# Design review: a nanobody against an actinomycete TRAM domain-containing protein

The target was a TRAM domain-containing protein from Actinomycetes, possibly a single domain of it.

Target sequence: MSAVLDGLHPAPGERIADLYAGAGLFTVPLARAVGPEGSVLSVEGAPGTSRDARRNLHGQDHVSIVQGRVDAVLGRWSEPLDAVLLDPPRAGAGKKVVRQIVQARPRAVGYVSCDPASFARDLGYFLAAGWSLDTLRVLDLYPHTHHMESFARLLPPPA

Starting nanobody: EVQLVESGGGLVQPGGSLRLSCAASGRSISRYPMAWFRQAPGQEREFVAGITALGSVILYADSVRGRFTNSRDNSKNTLYLQMNSLRAEDTAVYYCAADDSSRNYLSLDEEEYDYWGQGTLVTVSS

Co-folded model of the target and the binder:
């Protein structure tokens, strides 16, 4: 939890997207960090999971929960984003979602991954767009499995 | 509960404009995320436009973005859909829907909406 937030450095007043947000695990601390003058856009495709996020975030007026596919929501989104956090499924975010994130021109992207292959593919799309990998932390939360969690901070190309 | 009644449909030529209204009664719409859906003959119902209760997020289907404007007037307890540059493909029954779950929750899926109007027919024909 804190490694992800520390890596993204959410600040008061920022507008942050939490993509593939699940039940809002990251949405809650992001909302706290940006405060009432900021906002969080929380996006999750699964209706049951989005309903869980709704319960976790009751009364948080600066959080908006949109239930729908991430690419569909981002394709309809035109507001600026200061930072983006994504925690995609094993298949990754894909070229279209990465392009949409790049076009929003955030100051930083945090990428939480459970699958090295899809992460490497998505990282390739960011690198092709001129972005850079600033940090990468590998977390071994389940030492008796072959699944590893990672967090990457990606930065846009210099102005 | 809340009752929703759509109006403003009709026959219009391609390139024309219509403004749909969704009048609510029973409760204030200020607490509900709301959406417009439409259903053409023989097709599944599809998302057209949605707006959170606070107006913090407004989304449009790709096919209508730039031509349709979704807005709410909570003082009149009414949701509006201004439809410009209408095309034959826009011919459908248009439905207004409201979600009684959370002010800041907006869904693209029709099954997430609790209250529905009866629909208003829009026909775009030369």
């Amino acid at each position: 939890m804190s490694a992800v937030l520390d890596g993204l450095h959410p600040a008061p007043g920022e507008r942050i997207a939490d993509l593939y947000a699940g039940a809002g695990l990251f949405t809650v601390p992001l909302a706290r960090a940006v405060g009432p003058e900021g906002s969080v856009l929380s996006v999750e495709g699964a209706p049951g999971t989005s309903r869980d996020a709704r319960r976790n975030l009751h009364g948080q007026d600066h959080v908006s929960i949109v239930q729908g596919r991430v690419d569909a929501v981002l394709g309809r989104w035109s507001e600026p984003l200061d930072a983006v956090l994504l925690d995609p499924p094993r298949a990754g975010a894909g070229k279209k979602v990465v392009r949409q994130i790049v076009q929003a021109r955030p100051r930083a992207v945090g990428y939480v991954s459970c699958d090295p292959a899809s992460f490497a593919r998505d990282l390739g799309y960011f690198l092709a767009a001129g972005w850079s990998l600033d940090t990468l932390r590998v977390l071994d939360l389940y030492p008796h499995t072959h699944h590893m969690e990672s967090f990457a901070r990606l930065l846009p190309p210099p102005a | 509960e809340v009752q929703l009644v759509e109006s403003g449909g009709g026959l219009v030529q391609p390139g024309g404009s219509l403004r749909l209204s969704c009048a609510a009664s029973g409760r204030s719409i200020s607490r509900y995320p709301m959406a417009w859906f439409r259903q053409a003959p023989g097709q599944e119902r599809e998302f057209v436009a949605g707006i959170t209760a606070l107006g913090s997020v407004i989304l449009y289907a790709d096919s209508v973005r730039g031509r349709f404007t979704n807005s709410r007037d909570n003082s009149k307890n009414t949701l509006y859909l201004q439809m410009n540059s209408l095309r034959a493909e826009d011919t459908a029954v248009y439905y207004c829907a409201a979600d009684d779950s959370s002010r800041n929750y907006l869904s693209l899926d029709e099954e997430e909406y609790d209250y529905w109007g009866q629909g208003t027919l829009v026909t775009v024909s030369s």

The site centered on a target strand, V63 to Q67. On one side lay a helix bearing P47, S50, R51 and R54, followed by a loop with D61. On the other lay A72, V73, R76 and W77. The nanobody's CDR3 paired with the strand, while CDR2 touched target D61, S64, R76 and W77. Residues are numbered sequentially along each chain, not by an antibody scheme, and all mutations were in the binder.

All structures and outcomes were computed, not measured in an experiment.

## Candidate 1

The variant with S102->E and Y105->D, assessed against the target, showed a predicted gain in affinity and became the running best. In CDR3, Y105 had rested against target S50, R54, I65 and Q67. The aspartate instead formed a salt bridge with R54 and hydrogen-bonded to the I65 backbone. Binder E102 only grazed R54, which the serine had contacted. The pose shifted, and binder S56 and N104 lost hydrogen bonds. The new charge pair may have helped, but neither mutation was tested alone.

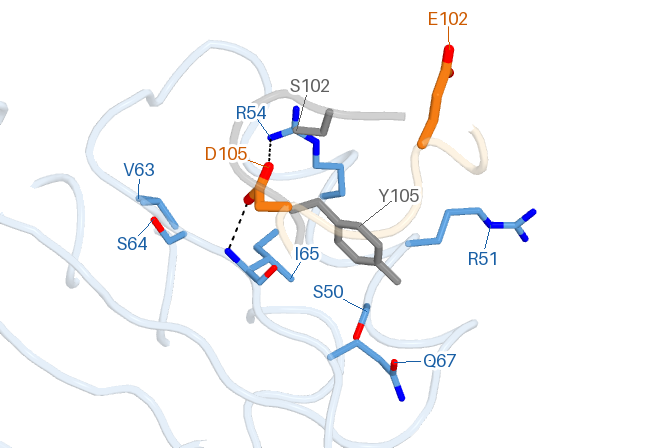
Y105->D and S102->E near target S50, R54, I65 and Q67, with old side chains gray, new ones orange and target residues blue. The close-ups each come from a single predicted structure, whose polar contacts are dashed; the text follows the consensus of the predictions, so the two can differ.

## Candidate 2

The sequence containing S107->Q was predicted to bind far more loosely than the running best and was dropped. Binder S107, in CDR3, had sat against target Q67 and hydrogen-bonded to it. The variant could not be placed reliably, so it is only an inference that glutamine was too long for this spot beside the strand.

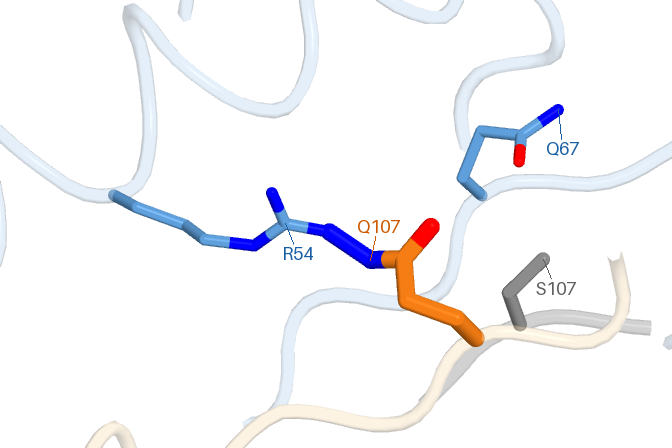
S107->Q with target R54 and Q67.

## Candidate 3

The thing to know about D105->E was that it greatly weakened the modelled interaction, so it was not kept. Binder D105 had engaged both target R54 and the I65 backbone, whereas glutamate yielded no dependable pose. Negative charge alone was evidently insufficient, perhaps because the extra methylene put the carboxylate out of position.

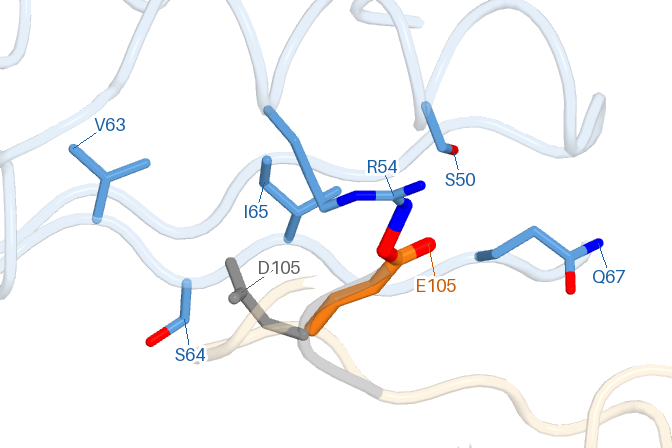
D105->E with target S50, R54, S64, I65 and Q67.

## Candidate 4

Engineered into the running best, D105->P and S107->N sharply loosened predicted binding, and both were discarded. No trustworthy pose emerged. Proline lacks both the charge that had paired with target R54 and an amide hydrogen for backbone pairing near I65. Asparagine may also have disturbed the serine's hydrogen bond to target Q67, but the effects could not be separated.

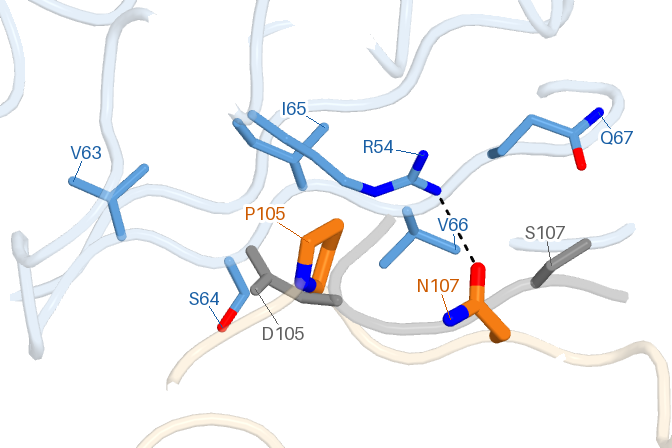
D105->P and S107->N with target R54 and residues V63 to Q67.

## Candidate 5

Edited by L108->V, the binder was expected to bind much less strongly, so leucine stayed. This CDR3 residue had paired its backbone with target Q67 and laid its side chain against A72, V73 and R76. The variant's placement was uncertain. Valine is also hydrophobic, but it is shorter and branches closer to the backbone, so it probably could not reach the same patch.

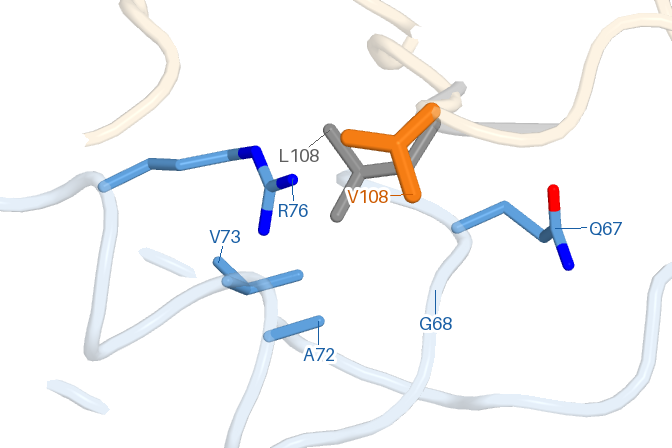
L108->V, laid onto the earlier design's pose, with target Q67, A72, V73 and R76.

## Candidate 6

Variant D105->N showed a large loss in computed affinity and was set aside. Asparagine has nearly the shape of aspartate but cannot form its salt bridge with target R54. No reliable pose was available, but the result suggested that a side chain of this size needed the charge.

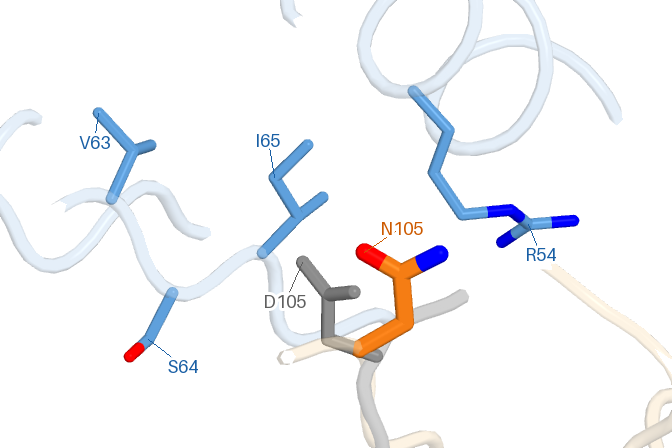
D105->N with target R54, V63, S64 and I65.

## Candidate 7

The sequence containing E112->D bound far more loosely in the prediction and was not carried forward. Binder E112, late in CDR3, touched target P47 in the running best and had formed a salt bridge with R51 in the starting design. The variant had no well-defined pose. Since the charge was unchanged, shorter reach was a plausible cause.

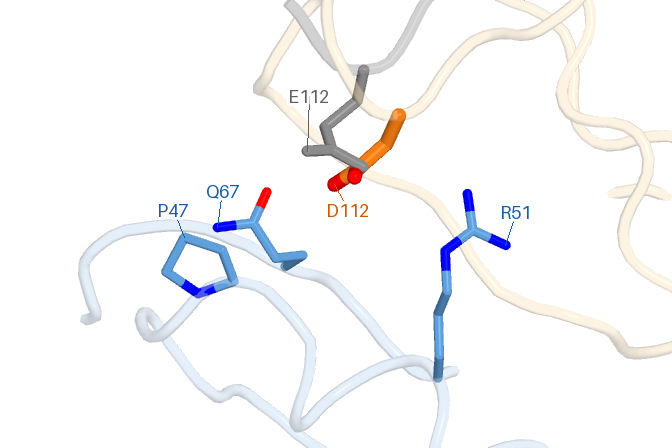
E112->D with target P47, R51 and Q67.

## Candidate 8

Together, L106->P and L108->A severely weakened the predicted interaction and were rejected. Binder L106 had paired its backbone with target I65 and Q67, and L108 had covered A72, V73 and R76. Proline would remove a backbone hydrogen-bond donor, and alanine most of the hydrophobic contact. Either could explain why no convincing pose was found.

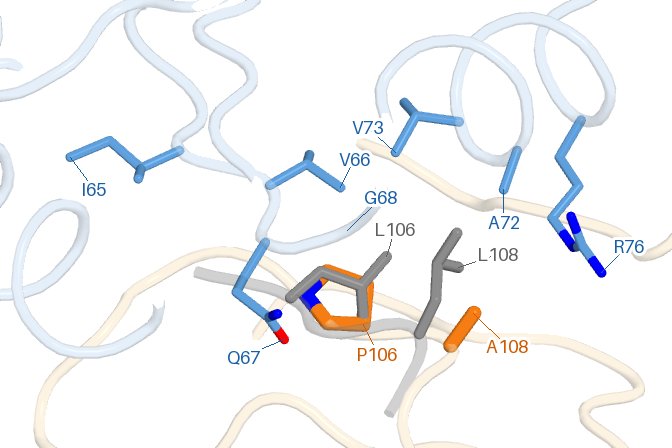
L106->P and L108->A, laid onto the earlier design's pose, with target I65, Q67, A72, V73 and R76.

## Candidate 9

Introduced into the running best, L59->Y and E112->L greatly loosened modelled binding, and neither was retained. Binder L59, in CDR2, had leaned on target R76 and W77, and binder E112 on target P47. The new contacts could not be determined. Tyrosine may have crowded its patch, or leucine may have cost a useful negative charge near target R51.

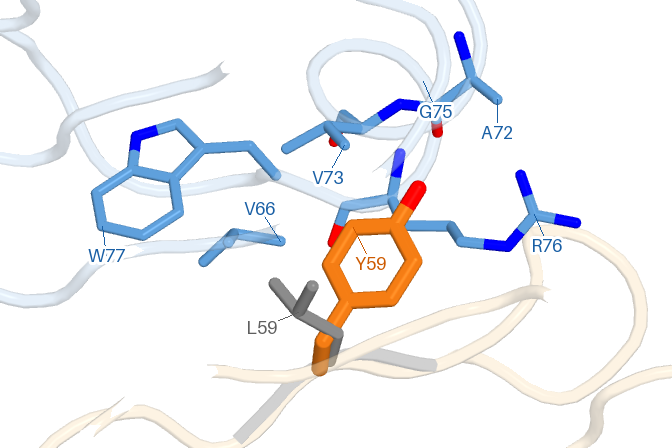
L59->Y, laid onto the earlier design's pose, with target V73, R76 and W77.

## Candidate 10

Edited by R103->P and D105->Y, the binder was expected to bind about as strongly, and the running best stood. In CDR3, proline gave up the arginine's contact with target R51. Tyrosine traded the salt bridge for its original broad contact with target S50, R54, I65 and Q67. Binder E102 gained contacts with target R54 and H58, while binder N104 left target Q67 and bonded to the Q60 backbone. Aromatic packing thus appeared to be a workable alternative to charge pairing at position 105, at least alongside P103.

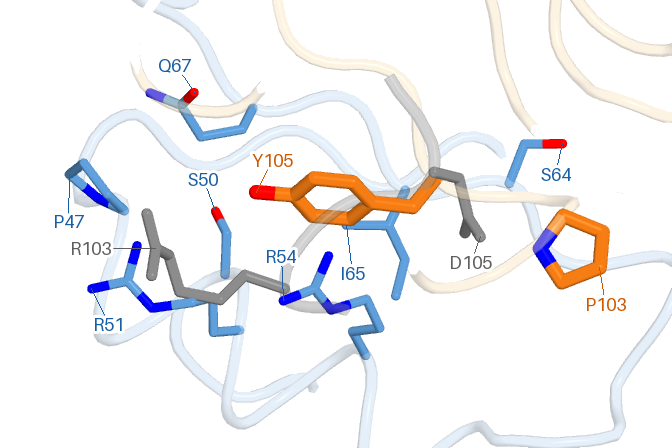
D105->Y and R103->P with target S50, R51, R54, I65 and Q67.

## Candidate 11

Variant D105->S showed a predicted loss in affinity and was dropped. Its pose was unresolved, though the loss was milder than with glutamate or asparagine. Serine presumably offered neither the aspartate's salt bridge to target R54 nor the tyrosine's broad surface.

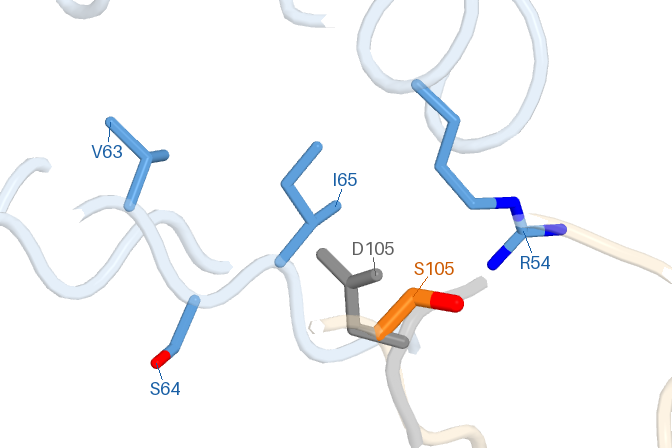
D105->S with target R54, V63, S64 and I65.

## Candidate 12

The sequence containing S56->V and D109->I was computed to bind more loosely and was not adopted. Binder S56, in CDR2, had only brushed target S64, while D109, in CDR3, had hydrogen-bonded to target Q67. Neither new side chain can form hydrogen bonds, which may have mattered along this polar strand. Without a reliable pose or single mutants, the loss could not be assigned to either.

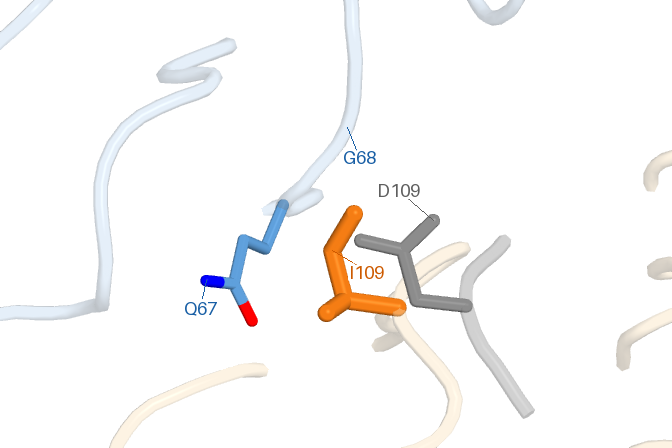
D109->I with target Q67 and G68.

## Candidate 13

The main finding for S101->R was that it strengthened the predicted interaction, giving a new running best. Binder S101, in CDR3, had made no persistent contact in the previous best. The arginine came close to target R51, a like charge, which did not explain the gain. The benefit may have been indirect, since binder E102 settled against target R54 and binder N104 bonded to the backbone of target D61. However, E102 also approached the negative charge of D61, and binder R103, N104 and D105 lost some packing.

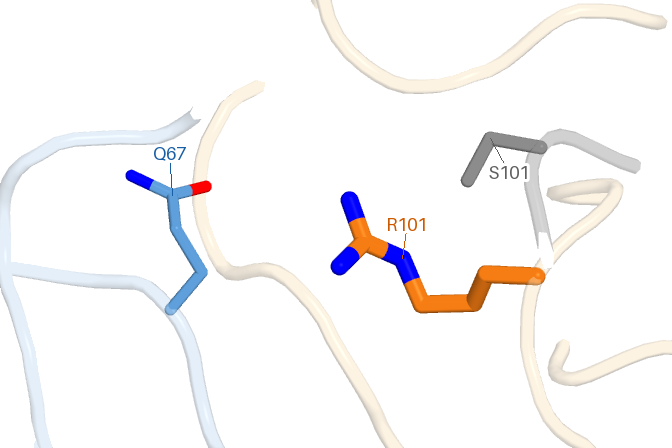
S101->R with target Q67, the old binder laid onto the new pose.

## Candidate 14

Engineered into the running best, D99->S and D109->E tightened predicted binding, and both were carried forward. CDR3 position 99 had no lasting target contact before or after. Binder E109 kept the hydrogen bond to target Q67 and also lay against it, plausibly through its greater length. Binder R101 gained a hydrogen bond to target S50. Removing the charge at position 99 might have adjusted the loop, so neither mutation could take sole credit.

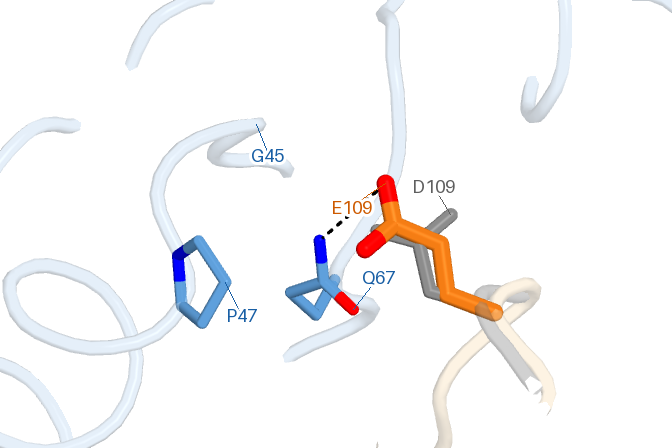
D109->E with target G45, P47 and Q67.

## Candidate 15

With R101->E, the binder was expected to bind far less strongly, and arginine was retained. Binder R101 had hydrogen-bonded to target S50 and rested on Q67, despite the nearby R51. Glutamate looked like the better charge partner for R51, yet gave no credible pose. The arginine's reach and hydrogen-bond donors probably outweighed the repulsion.

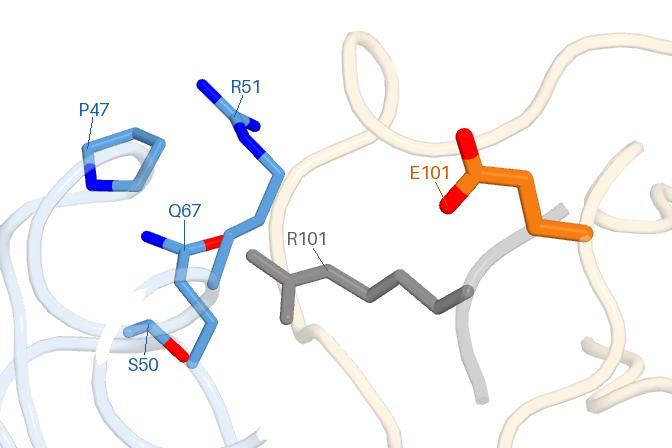
R101->E, laid onto the earlier design's pose, with target P47, S50, R51 and Q67.

## Candidate 16

The variant with R101->S and R103->P showed a large loss in predicted affinity and was discarded. Serine lost the contacts with target S50 and Q67, and proline lost the salt bridge that binder R103 by then made with target D61. Binder L54, R65 and E109 also lost contacts. Candidate 13 had already favored arginine over serine at position 101. Proline had been tolerated in candidate 10, but there it had no salt bridge to break.

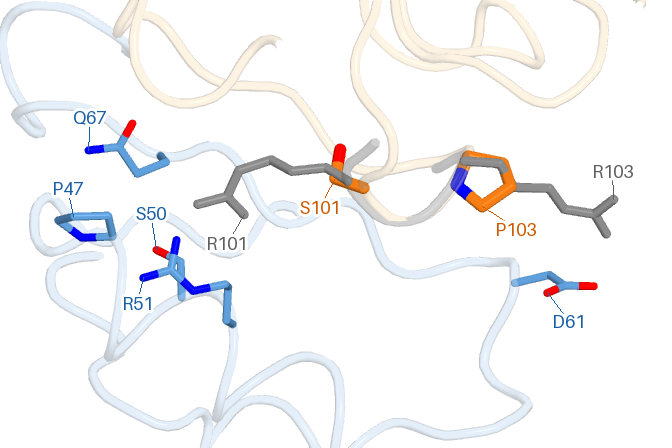
R101->S and R103->P with target S50, R51, D61 and Q67.

## Candidate 17

The sequence containing L54->F and R101->L was predicted to bind more loosely and was not kept. In CDR2, phenylalanine lost the contact that binder L54 had made with target D61. Binder L101 no longer engaged target S50 or Q67, and a new hydrogen bond from binder S107 to the Q67 backbone did not make up the difference. Hydrophobic bulk seemed a poor substitute for arginine, although either mutation could have caused the loss.

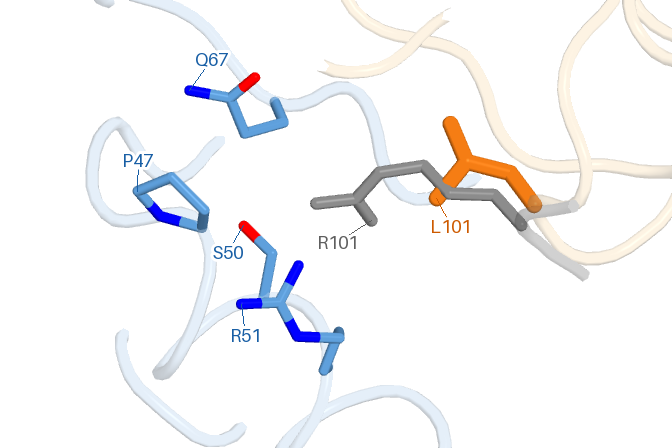
R101->L with target P47, S50, R51 and Q67.

## The resulting design

Candidate 14 was the best overall, carrying D99->S, S101->R, S102->E, Y105->D and D109->E. Its predicted binding was far better than that of the starting nanobody, and its interface was modelled with moderate confidence.

Final sequence: EVQLVESGGGLVQPGGSLRLSCAASGRSISRYPMAWFRQAPGQEREFVAGITALGSVILYADSVRGRFTNSRDNSKNTLYLQMNSLRAEDTAVYYCAASDRERNDLSLEEEEYDYWGQGTLVTVSS

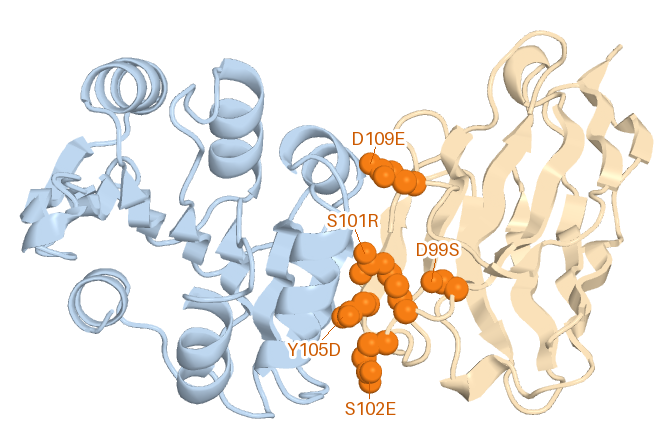
The whole final complex, with the target pale blue, the binder pale orange and side chains that differ from the start as orange spheres.

## What this target wants from a binder

The predictions favored a CDR3 that paired with target I65 and Q67 through the backbone of binder L106 and L108, with a small serine at 107 and leucine at 108 reaching target A72, V73 and R76. Binder position 105 did best with aspartate paired to target R54, or with tyrosine spread across the same area. Arginine was preferred at 101, where it reached target S50 and Q67, and glutamate at 112, facing target R51.

Less directly, paired mutations supported binder E109 against target Q67, binder R103 and L54 against target D61, and binder L59 against target R76 and W77.

The predictions argued against proline at binder 105 or 106, though each was tested only with another mutation. They also disfavored glutamate, asparagine or serine at 105, glutamine at 107, shorter side chains at 108 or 112, and glutamate at 101. Conservative swaps were often costly, which suggested that side-chain length and geometry mattered here alongside charge.